# Residue replacements in a nanobody against a PRC-barrel protein

The target was a PRC-barrel domain-containing protein from Actinomycetes: METENYPTLIDLDDTTLTLANPLEDIRGEKVYDREGHEIGNVDGLLVDEQENRVRFLRIGSGGFLGLGKTKRLIPVDAITRREAGEVHIDRTKDNVAGSSPYDPELENAPEYYAGLYGYYGYMPFWAPGYAPRGRW

The starting binder was this nanobody, numbered sequentially along its chain: QGQLVESGGGLVQPGGSLRLSCADAGDTSNIFMMAWYRQAPGKERELVARIFINGIIEYADFVKGRFTISRDNAKSTLYLQMNSLKPEDTAMYYCARFTLLKGGRFKEYWGQGTRVTVSA

Predicted complex (target, then binder):
Amino acid sequence: METENYPTLIDLDDTTLTLANPLEDIRGEKVYDREGHEIGNVDGLLVDEQENRVRFLRIGSGGFLGLGKTKRLIPVDAITRREAGEVHIDRTKDNVAGSSPYDPELENAPEYYAGLYGYYGYMPFWAPGYAPRGRW
Amino acid sequence: QGQLVESGGGLVQPGGSLRLSCADAGDTSNIFMMAWYRQAPGKERELVARIFINGIIEYADFVKGRFTISRDNAKSTLYLQMNSLKPEDTAMYYCARFTLLKGGRFKEYWGQGTRVTVSA
Repeated sequence: METENYPTLIDLDDTTLTLANPLEDIRGEKVYDREGHEIGNVDGLLVDEQENRVRFLRIGSGGFLGLGKTKRLIPVDAITRREAGEVHIDRTKDNVAGSSPYDPELENAPEYYAGLYGYYGYMPFWAPGYAPRGRW
Repeated sequence: QGQLVESGGGLVQPGGSLRLSCADAGDTSNIFMMAWYRQAPGKERELVARIFINGIIEYADFVKGRFTISRDNAKSTLYLQMNSLKPEDTAMYYCARFTLLKGGRFKEYWGQGTRVTVSA
């Protein structure tokens, strides 16, 4: 069976969209990898227009990853816990650094998003039988 | 195209073991994920275990360490080792392969299933 349904993702900074859960607005929070290393801050969020849910964190290039000005996306499925001002993920700094950089001008954006889910080992949120992991 | 054939089902007593196999004769390029699902009569099909192309494995909560999913890449075969079987595990077990297509879409391939019955 082939699916034709894939999402429109928009940058929360570029829209007046109201999130289904306002607590998902974690822009500015610090991100820590599974080993406790700080890997950057949430400098943006990609939001699913159909459900008004945050789907990806965009990590700023603040030097922690050694990647210059390039940005990385992390699926929210990787979040294992949140504390005041902190987001902890179940992947390592090296995993994030090795992911394909985010370019908002990508011609094949849905294929890029699906590839990130495969890289990190999560089901895409538009796939049949998707179930969110963890509470955040 | 995708031809998945499950085997290894049967009748066992509670506490017994079975090893399910899924031979994959199809084109295995662009695999996103492979999985075992099950469906008991009158119930919806549910995930048992899955393995992503990057090697990450996930199990349903009810597995509780009793089952182990694995893949032999040389033989293109997916396995499910099922130990400490319970009557609640009685179901048709299906092998699935999710293949990533251009544009972020998926092609799902399913086997016909193998029956597992756990009863005294």

All structures and binding effects here were predicted by computer, with nothing measured in the lab.

## 1. Met33→Arg

Met33→Arg, in the binder's CDR1, was predicted to be severely damaging relative to the starting design. Methionine had rested against target Met123, whereas the mutant could not be placed reliably on the target. A charged side chain was probably a poor partner for that nonpolar spot, and Met33 stayed.

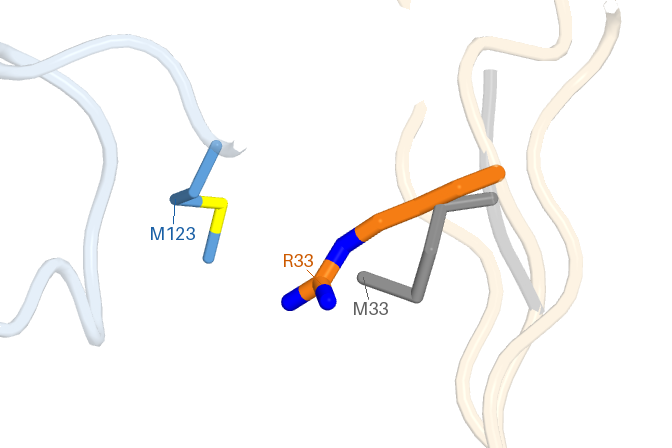
Met33→Arg beside target Met123, with the old side chain in gray, the new one in orange and the target in blue. Each close-up shows one of several predicted models, with close polar atoms joined by dashes; the description keeps to bonds found in a majority of the models.

## 2. Phe32→Ile

The neighboring CDR1 replacement, Phe32→Ile, was predicted to be damaging. The phenyl ring had lain across target Tyr117, Gly118, Met123 and Pro124, and no dependable binding arrangement emerged with isoleucine. A shorter, branched side chain may have been unable to span this junction of helix and loop. The starting design remained the best so far.

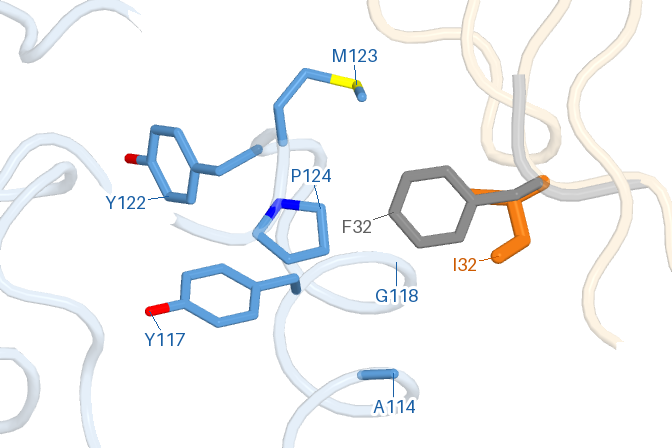
Phe32→Ile laid onto the earlier design's pose, near target Tyr117, Gly118, Met123 and Pro124.

## 3. Arg105→His

In CDR3, Arg105→His was predicted to be tolerated, with essentially no change. Arginine had only grazed target Glu2, Thr3 and Glu4, while histidine settled against Glu4. Despite the nearby acidic residues, arginine's positive charge seemed to contribute little. The replacement was not carried forward.

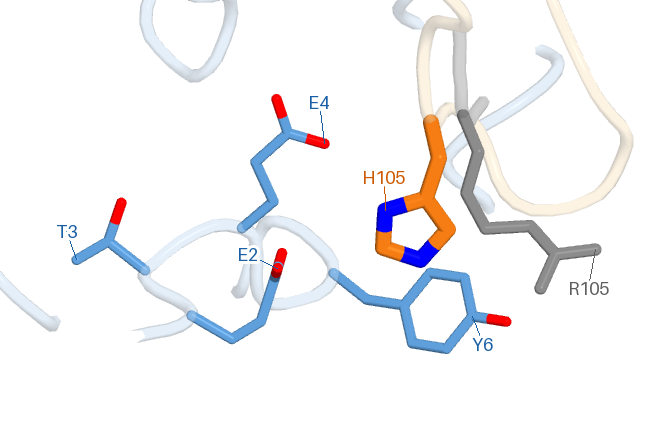
Arg105→His with target Glu2, Thr3, Glu4 and Tyr6.

## 4. Gly104→Ala

The CDR3 mutant Gly104→Ala was predicted to be advantageous and became the best design so far. Alanine preserved the backbone hydrogen bond to target Trp126 and added packing against that residue and Pro110. Elsewhere, binder Asn54 gained a hydrogen bond to the backbone of target Gly118, and binder Ile56 met target Gly121. The added methyl group plausibly covered nonpolar surface, and giving up glycine may also have steadied the loop.

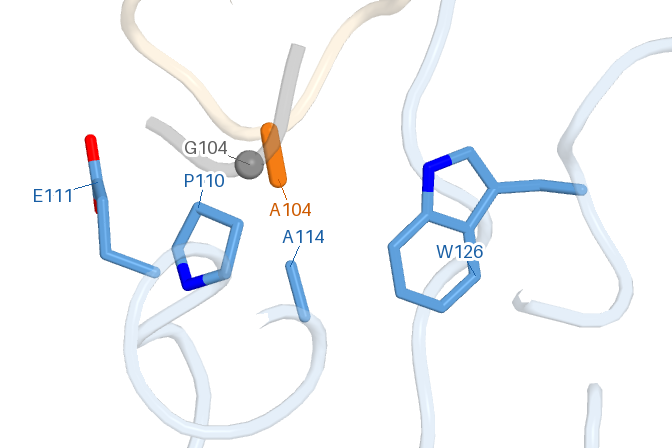
Gly104→Ala among target Pro110, Glu111, Ala114 and Trp126.

## 5. Phe32→Arg and Leu100→Gly

Combining Phe32→Arg in CDR1 with Leu100→Gly in CDR3 was predicted to be highly damaging, and both were dropped. Phe32 had covered the target patch around Tyr117 and Pro124, and Leu100 had touched target Ala114. The mutant yielded no trustworthy complex. Putting a charge on a largely nonpolar patch or removing the leucine side chain could each have hurt, but their effects could not be separated.

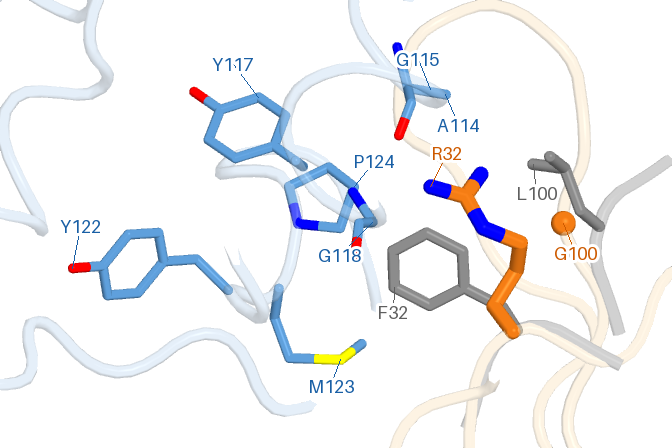
Phe32→Arg and Leu100→Gly superimposed on the earlier design's pose, with target Ala114, Tyr117, Gly118, Met123 and Pro124.

## 6. Phe52→Gln and Leu100→Gly

Phe52→Gln in CDR2, paired with Leu100→Gly, was predicted to be severely damaging. Phe52 had sat against target Gly121, Tyr122 and Met123, with Leu100 on target Ala114, and the mutant's position on the target was uncertain. A polar amide would likely replace the ring poorly, although the loss of leucine, shared with the previous mutant, might have been responsible too. Neither replacement was kept.

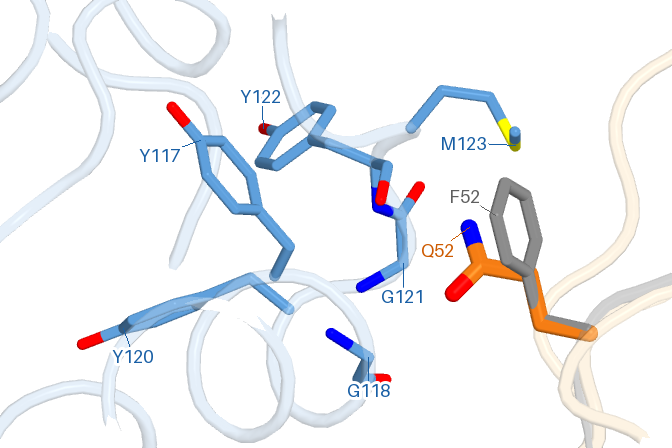
Phe52→Gln laid onto the earlier design's pose, beside target Gly121, Tyr122 and Met123.

## 7. Phe32→Leu

Back in CDR1, Phe32→Leu came out as damaging in the prediction and was set aside. Leucine still reached target Pro124 but lost Tyr117, Gly118 and Met123. Binder Asn54 switched its hydrogen bond from the target backbone at Gly118 to Tyr120, binder Ile56 left target Gly121, and binder Phe106 took over from Phe98 on target Met123. As with isoleucine, hydrophobicity alone apparently could not substitute for a broad, flat ring.

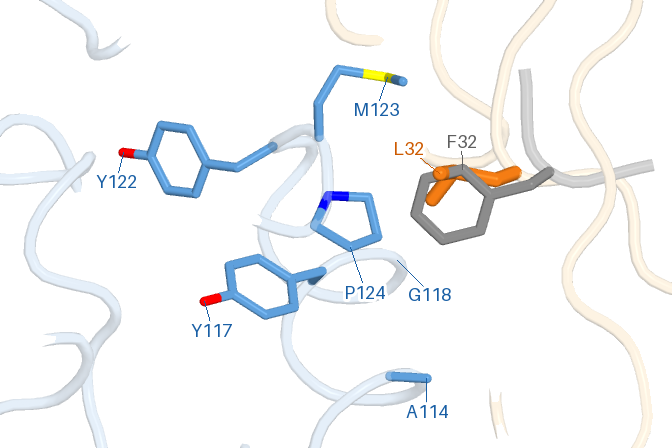
Phe32→Leu with target Tyr117, Gly118, Met123 and Pro124.

## 8. Ile56→Gln

The CDR2 replacement Ile56→Gln was predicted to be advantageous. Glutamine maintained the contact with target Gly121 and extended to Arg91, while binder Asn54 traded its hydrogen bond to the backbone of target Gly118 for one to Tyr120. A longer side chain with a polar tip may have suited the edge next to arginine, although no hydrogen bond between them was modelled. Gln56 joined Ala104 in the best design so far.

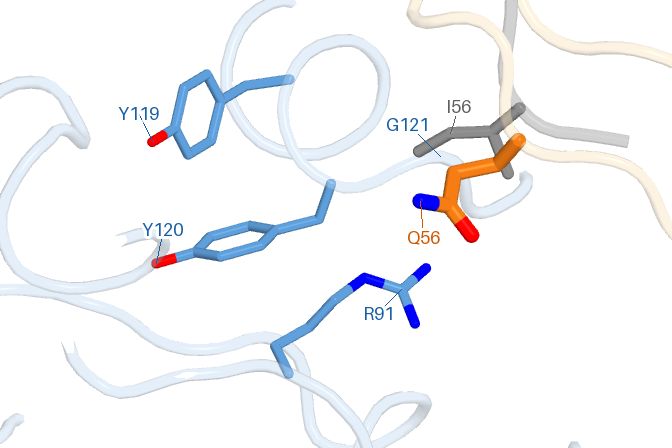
Ile56→Gln near target Arg91, Tyr119, Tyr120 and Gly121.

## 9. Phe106→Gln

For Phe106→Gln in CDR3, the predicted effect was severely damaging. The ring had nestled against target Pro124, Trp126, Ala127 and Pro128, and the mutant had no reliable placement. Those target side chains offered mostly nonpolar surface, which a flexible, polar glutamine presumably covered poorly. The replacement was discarded.

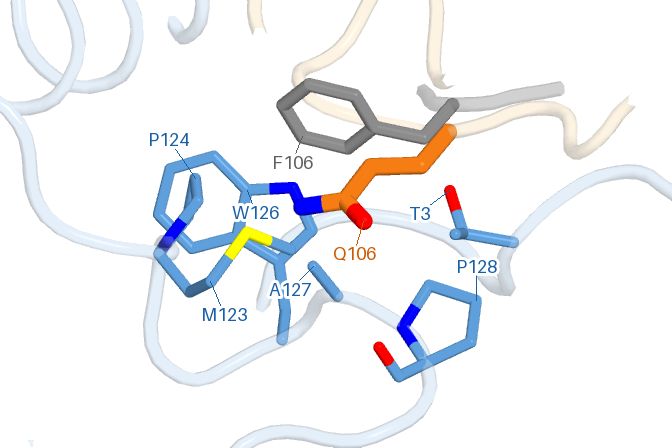
Phe106→Gln overlaid on the earlier design's pose, with target Pro124, Trp126, Ala127 and Pro128.

## 10. Lys107→Glu and Glu108→Leu

Together, the CDR3 replacements Lys107→Glu and Glu108→Leu were predicted to be tolerated, without a clear gain or loss. Lys107 had made no consistent contact, whereas glutamate there touched target Met1. Glu108 had leaned on target Pro128, but leucine only brushed Pro128 and Met1. These changes may have offset each other or simply mattered little, and neither was adopted.

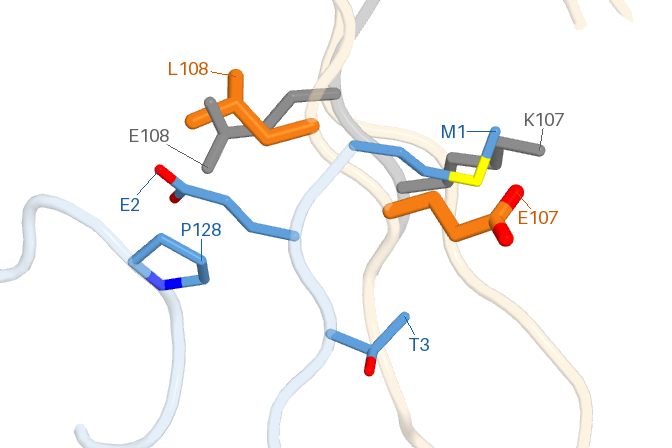
Lys107→Glu and Glu108→Leu beside target Met1, Glu2, Thr3 and Pro128.

## 11. Phe98→Ile and Glu108→Met

A mutant carrying Phe98→Ile and Glu108→Met, both in CDR3, was predicted to be advantageous and became the best design so far. Position 98 still met target Met123 and Pro128, and position 108 still met Pro128. Binder Lys107 picked up target Met1, while binder Phe32, Leu100 and Ala104 lost their packing against target Met123, Ala114 and Trp126, respectively.

These contacts did not explain the gain. Uncharged methionine might have suited the proline surface better than glutamate, but neither replacement was tested alone.

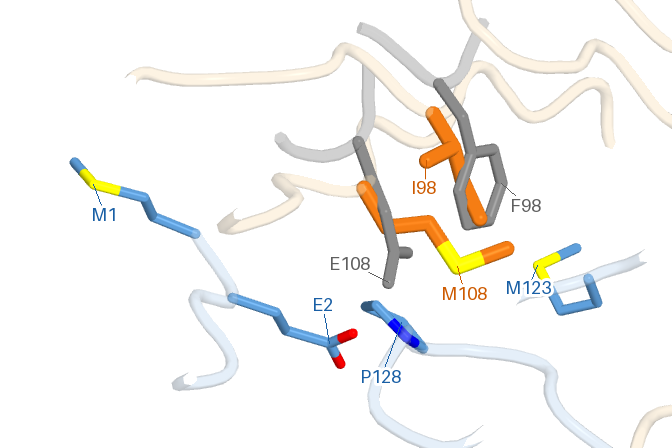
Phe98→Ile and Glu108→Met with target Met1, Glu2, Met123 and Pro128.

## 12. Phe32→Met

Phe32→Met in CDR1 was predicted to be damaging, so phenylalanine stayed. Where the ring had contacted target Tyr117, Gly118 and Pro124, methionine held only Gly118, though binder Met108 gained a contact with target Met1. Isoleucine, leucine and methionine had now all fallen short here, suggesting that this patch favored the ring's shape.

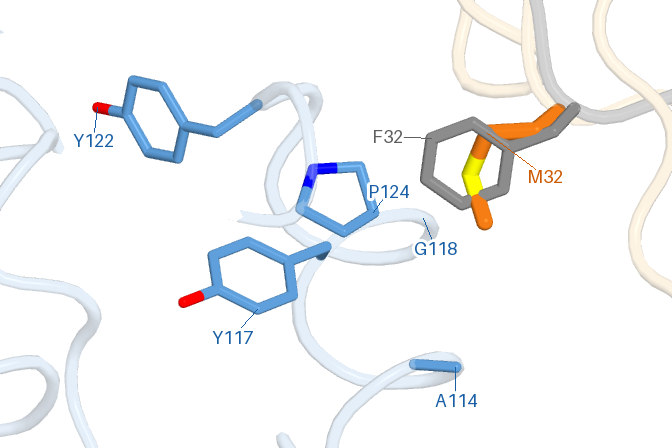
Phe32→Met near target Tyr117, Gly118 and Pro124.

## 13. Arg105→Asn

The CDR3 mutant Arg105→Asn was predicted to be tolerated, about level with the best design so far, and was not kept. Arginine had by now been resting on target Thr3, while asparagine merely skimmed Glu2, Thr3, Asn5 and Tyr6. Binder Phe106 gained target Ala114, and binder Lys107 lost target Met1. Like the histidine result, this suggested that little depended on side chain 105.

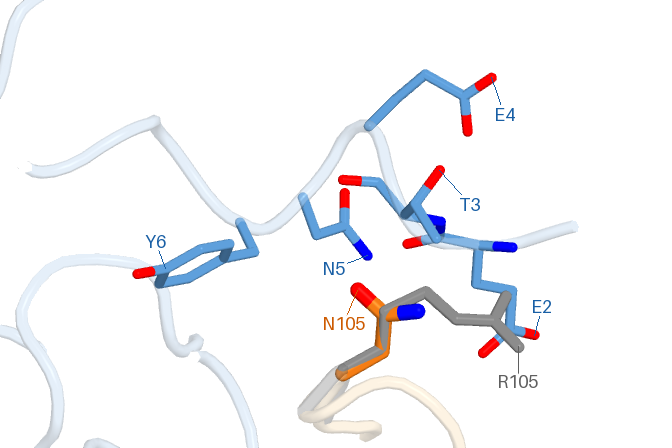
Arg105→Asn alongside target Glu2, Thr3, Glu4, Asn5 and Tyr6.

## 14. Ala104→Trp

Ala104→Trp in CDR3 was predicted to be tolerated, making no appreciable difference. Tryptophan retained the packing on target Pro110 and the backbone hydrogen bond to Trp126, and it also reached Tyr6. Binder Phe106 gained a backbone hydrogen bond to target Thr3, while binder Lys107 left target Met1. There seemed to be room for bulk but no added benefit from it, so alanine remained.

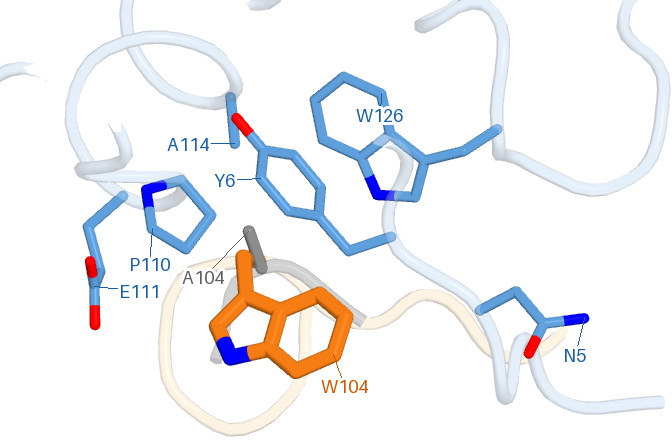
Ala104→Trp among target Tyr6, Pro110, Ala114 and Trp126.

## 15. Ile98→Leu and Phe106→Tyr

The CDR3 pair Ile98→Leu and Phe106→Tyr was predicted to be advantageous, and both entered the best design so far. Leucine kept target Met123 and Pro128, and tyrosine kept target Pro124, Trp126 and Ala127, so the contacts offered no explanation. Different branching at 98 or the added hydroxyl at 106 may have refined the fit, but the credit could not be divided.

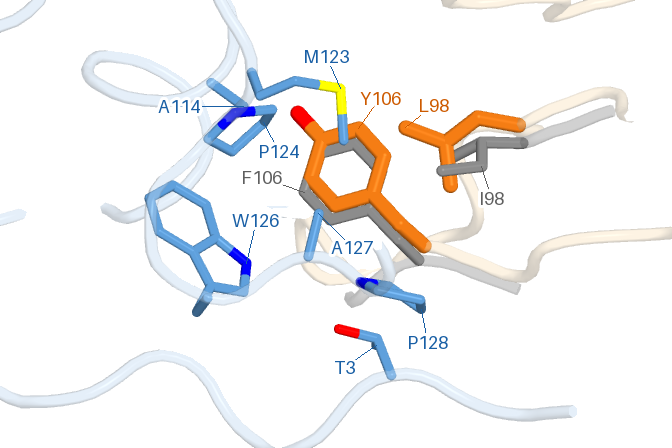
Ile98→Leu and Phe106→Tyr with target Met123, Pro124, Trp126, Ala127 and Pro128.

## 16. Phe52→Trp

In CDR2, Phe52→Trp was predicted to be severely damaging and was rejected. Tryptophan touched target Gly121, Tyr122 and Met123 just as phenylalanine had, and binder Ile53 gained target Gly118. However, binder Met33 and Arg50 both lost target Met123, and binder Asn54 lost its hydrogen bond to the backbone of target Tyr120. The larger ring probably held its place by displacing its neighbors.

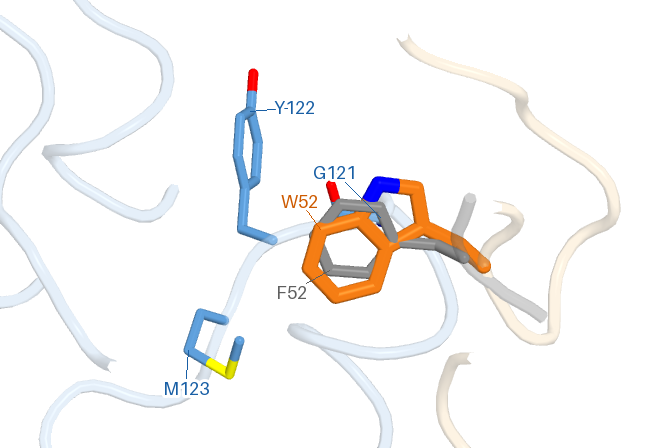
Phe52→Trp against target Gly121, Tyr122 and Met123.

## The final design and what the target wants

The overall best was mutant 15, which carried Ile56→Gln, Phe98→Leu, Gly104→Ala, Phe106→Tyr and Glu108→Met relative to the start. Together these were predicted to be strongly advantageous, and the interface was modelled with confidence.

Its sequence was: QGQLVESGGGLVQPGGSLRLSCADAGDTSNIFMMAWYRQAPGKERELVARIFINGQIEYADFVKGRFTISRDNAKSTLYLQMNSLKPEDTAMYYCARLTLLKGARYKMYWGQGTRVTVSA

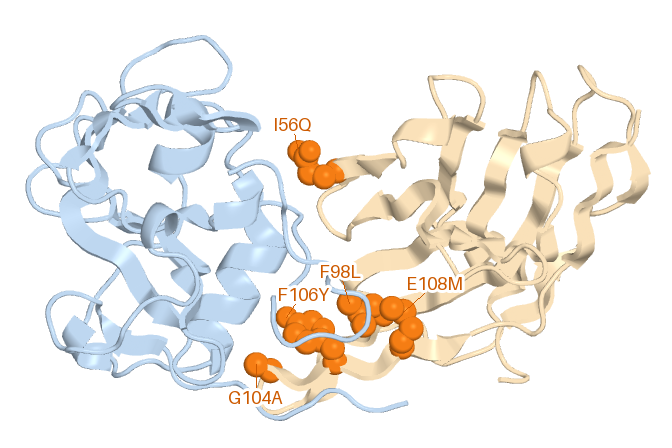
The whole final complex, with the target in pale blue, the binder in pale orange and side chains that differ from the start as orange spheres.

The predictions favored a mostly nonpolar grip on the target from Tyr117 to Pro128, built around aromatic residues. Binder Phe32 covered target Tyr117, Gly118 and Pro124, binder Phe52 lay along target Gly121 to Met123, and binder Tyr106 met target Pro124, Trp126 and Ala127. Binder Met33, Arg50 and Leu98 gathered around target Met123, with Leu98 and Met108 providing nonpolar cover for target Pro128.

Around that core, they favored glutamine at binder position 56, facing target Arg91, and alanine over glycine at 104, where tryptophan did about as well as alanine. The preferred model also had hydrogen bonds from binder Asn54 to the backbone of target Tyr119 and Tyr120, and a backbone hydrogen bond between binder Ala104 and target Trp126. Binder position 105 accepted arginine, histidine or asparagine.

The predictions argued against arginine at binder position 33, losing the ring at 32 or 106, and enlarging the ring at 52. Glutamine at 52 and glycine at 100 were also suspect, though each appeared only in combination with another replacement.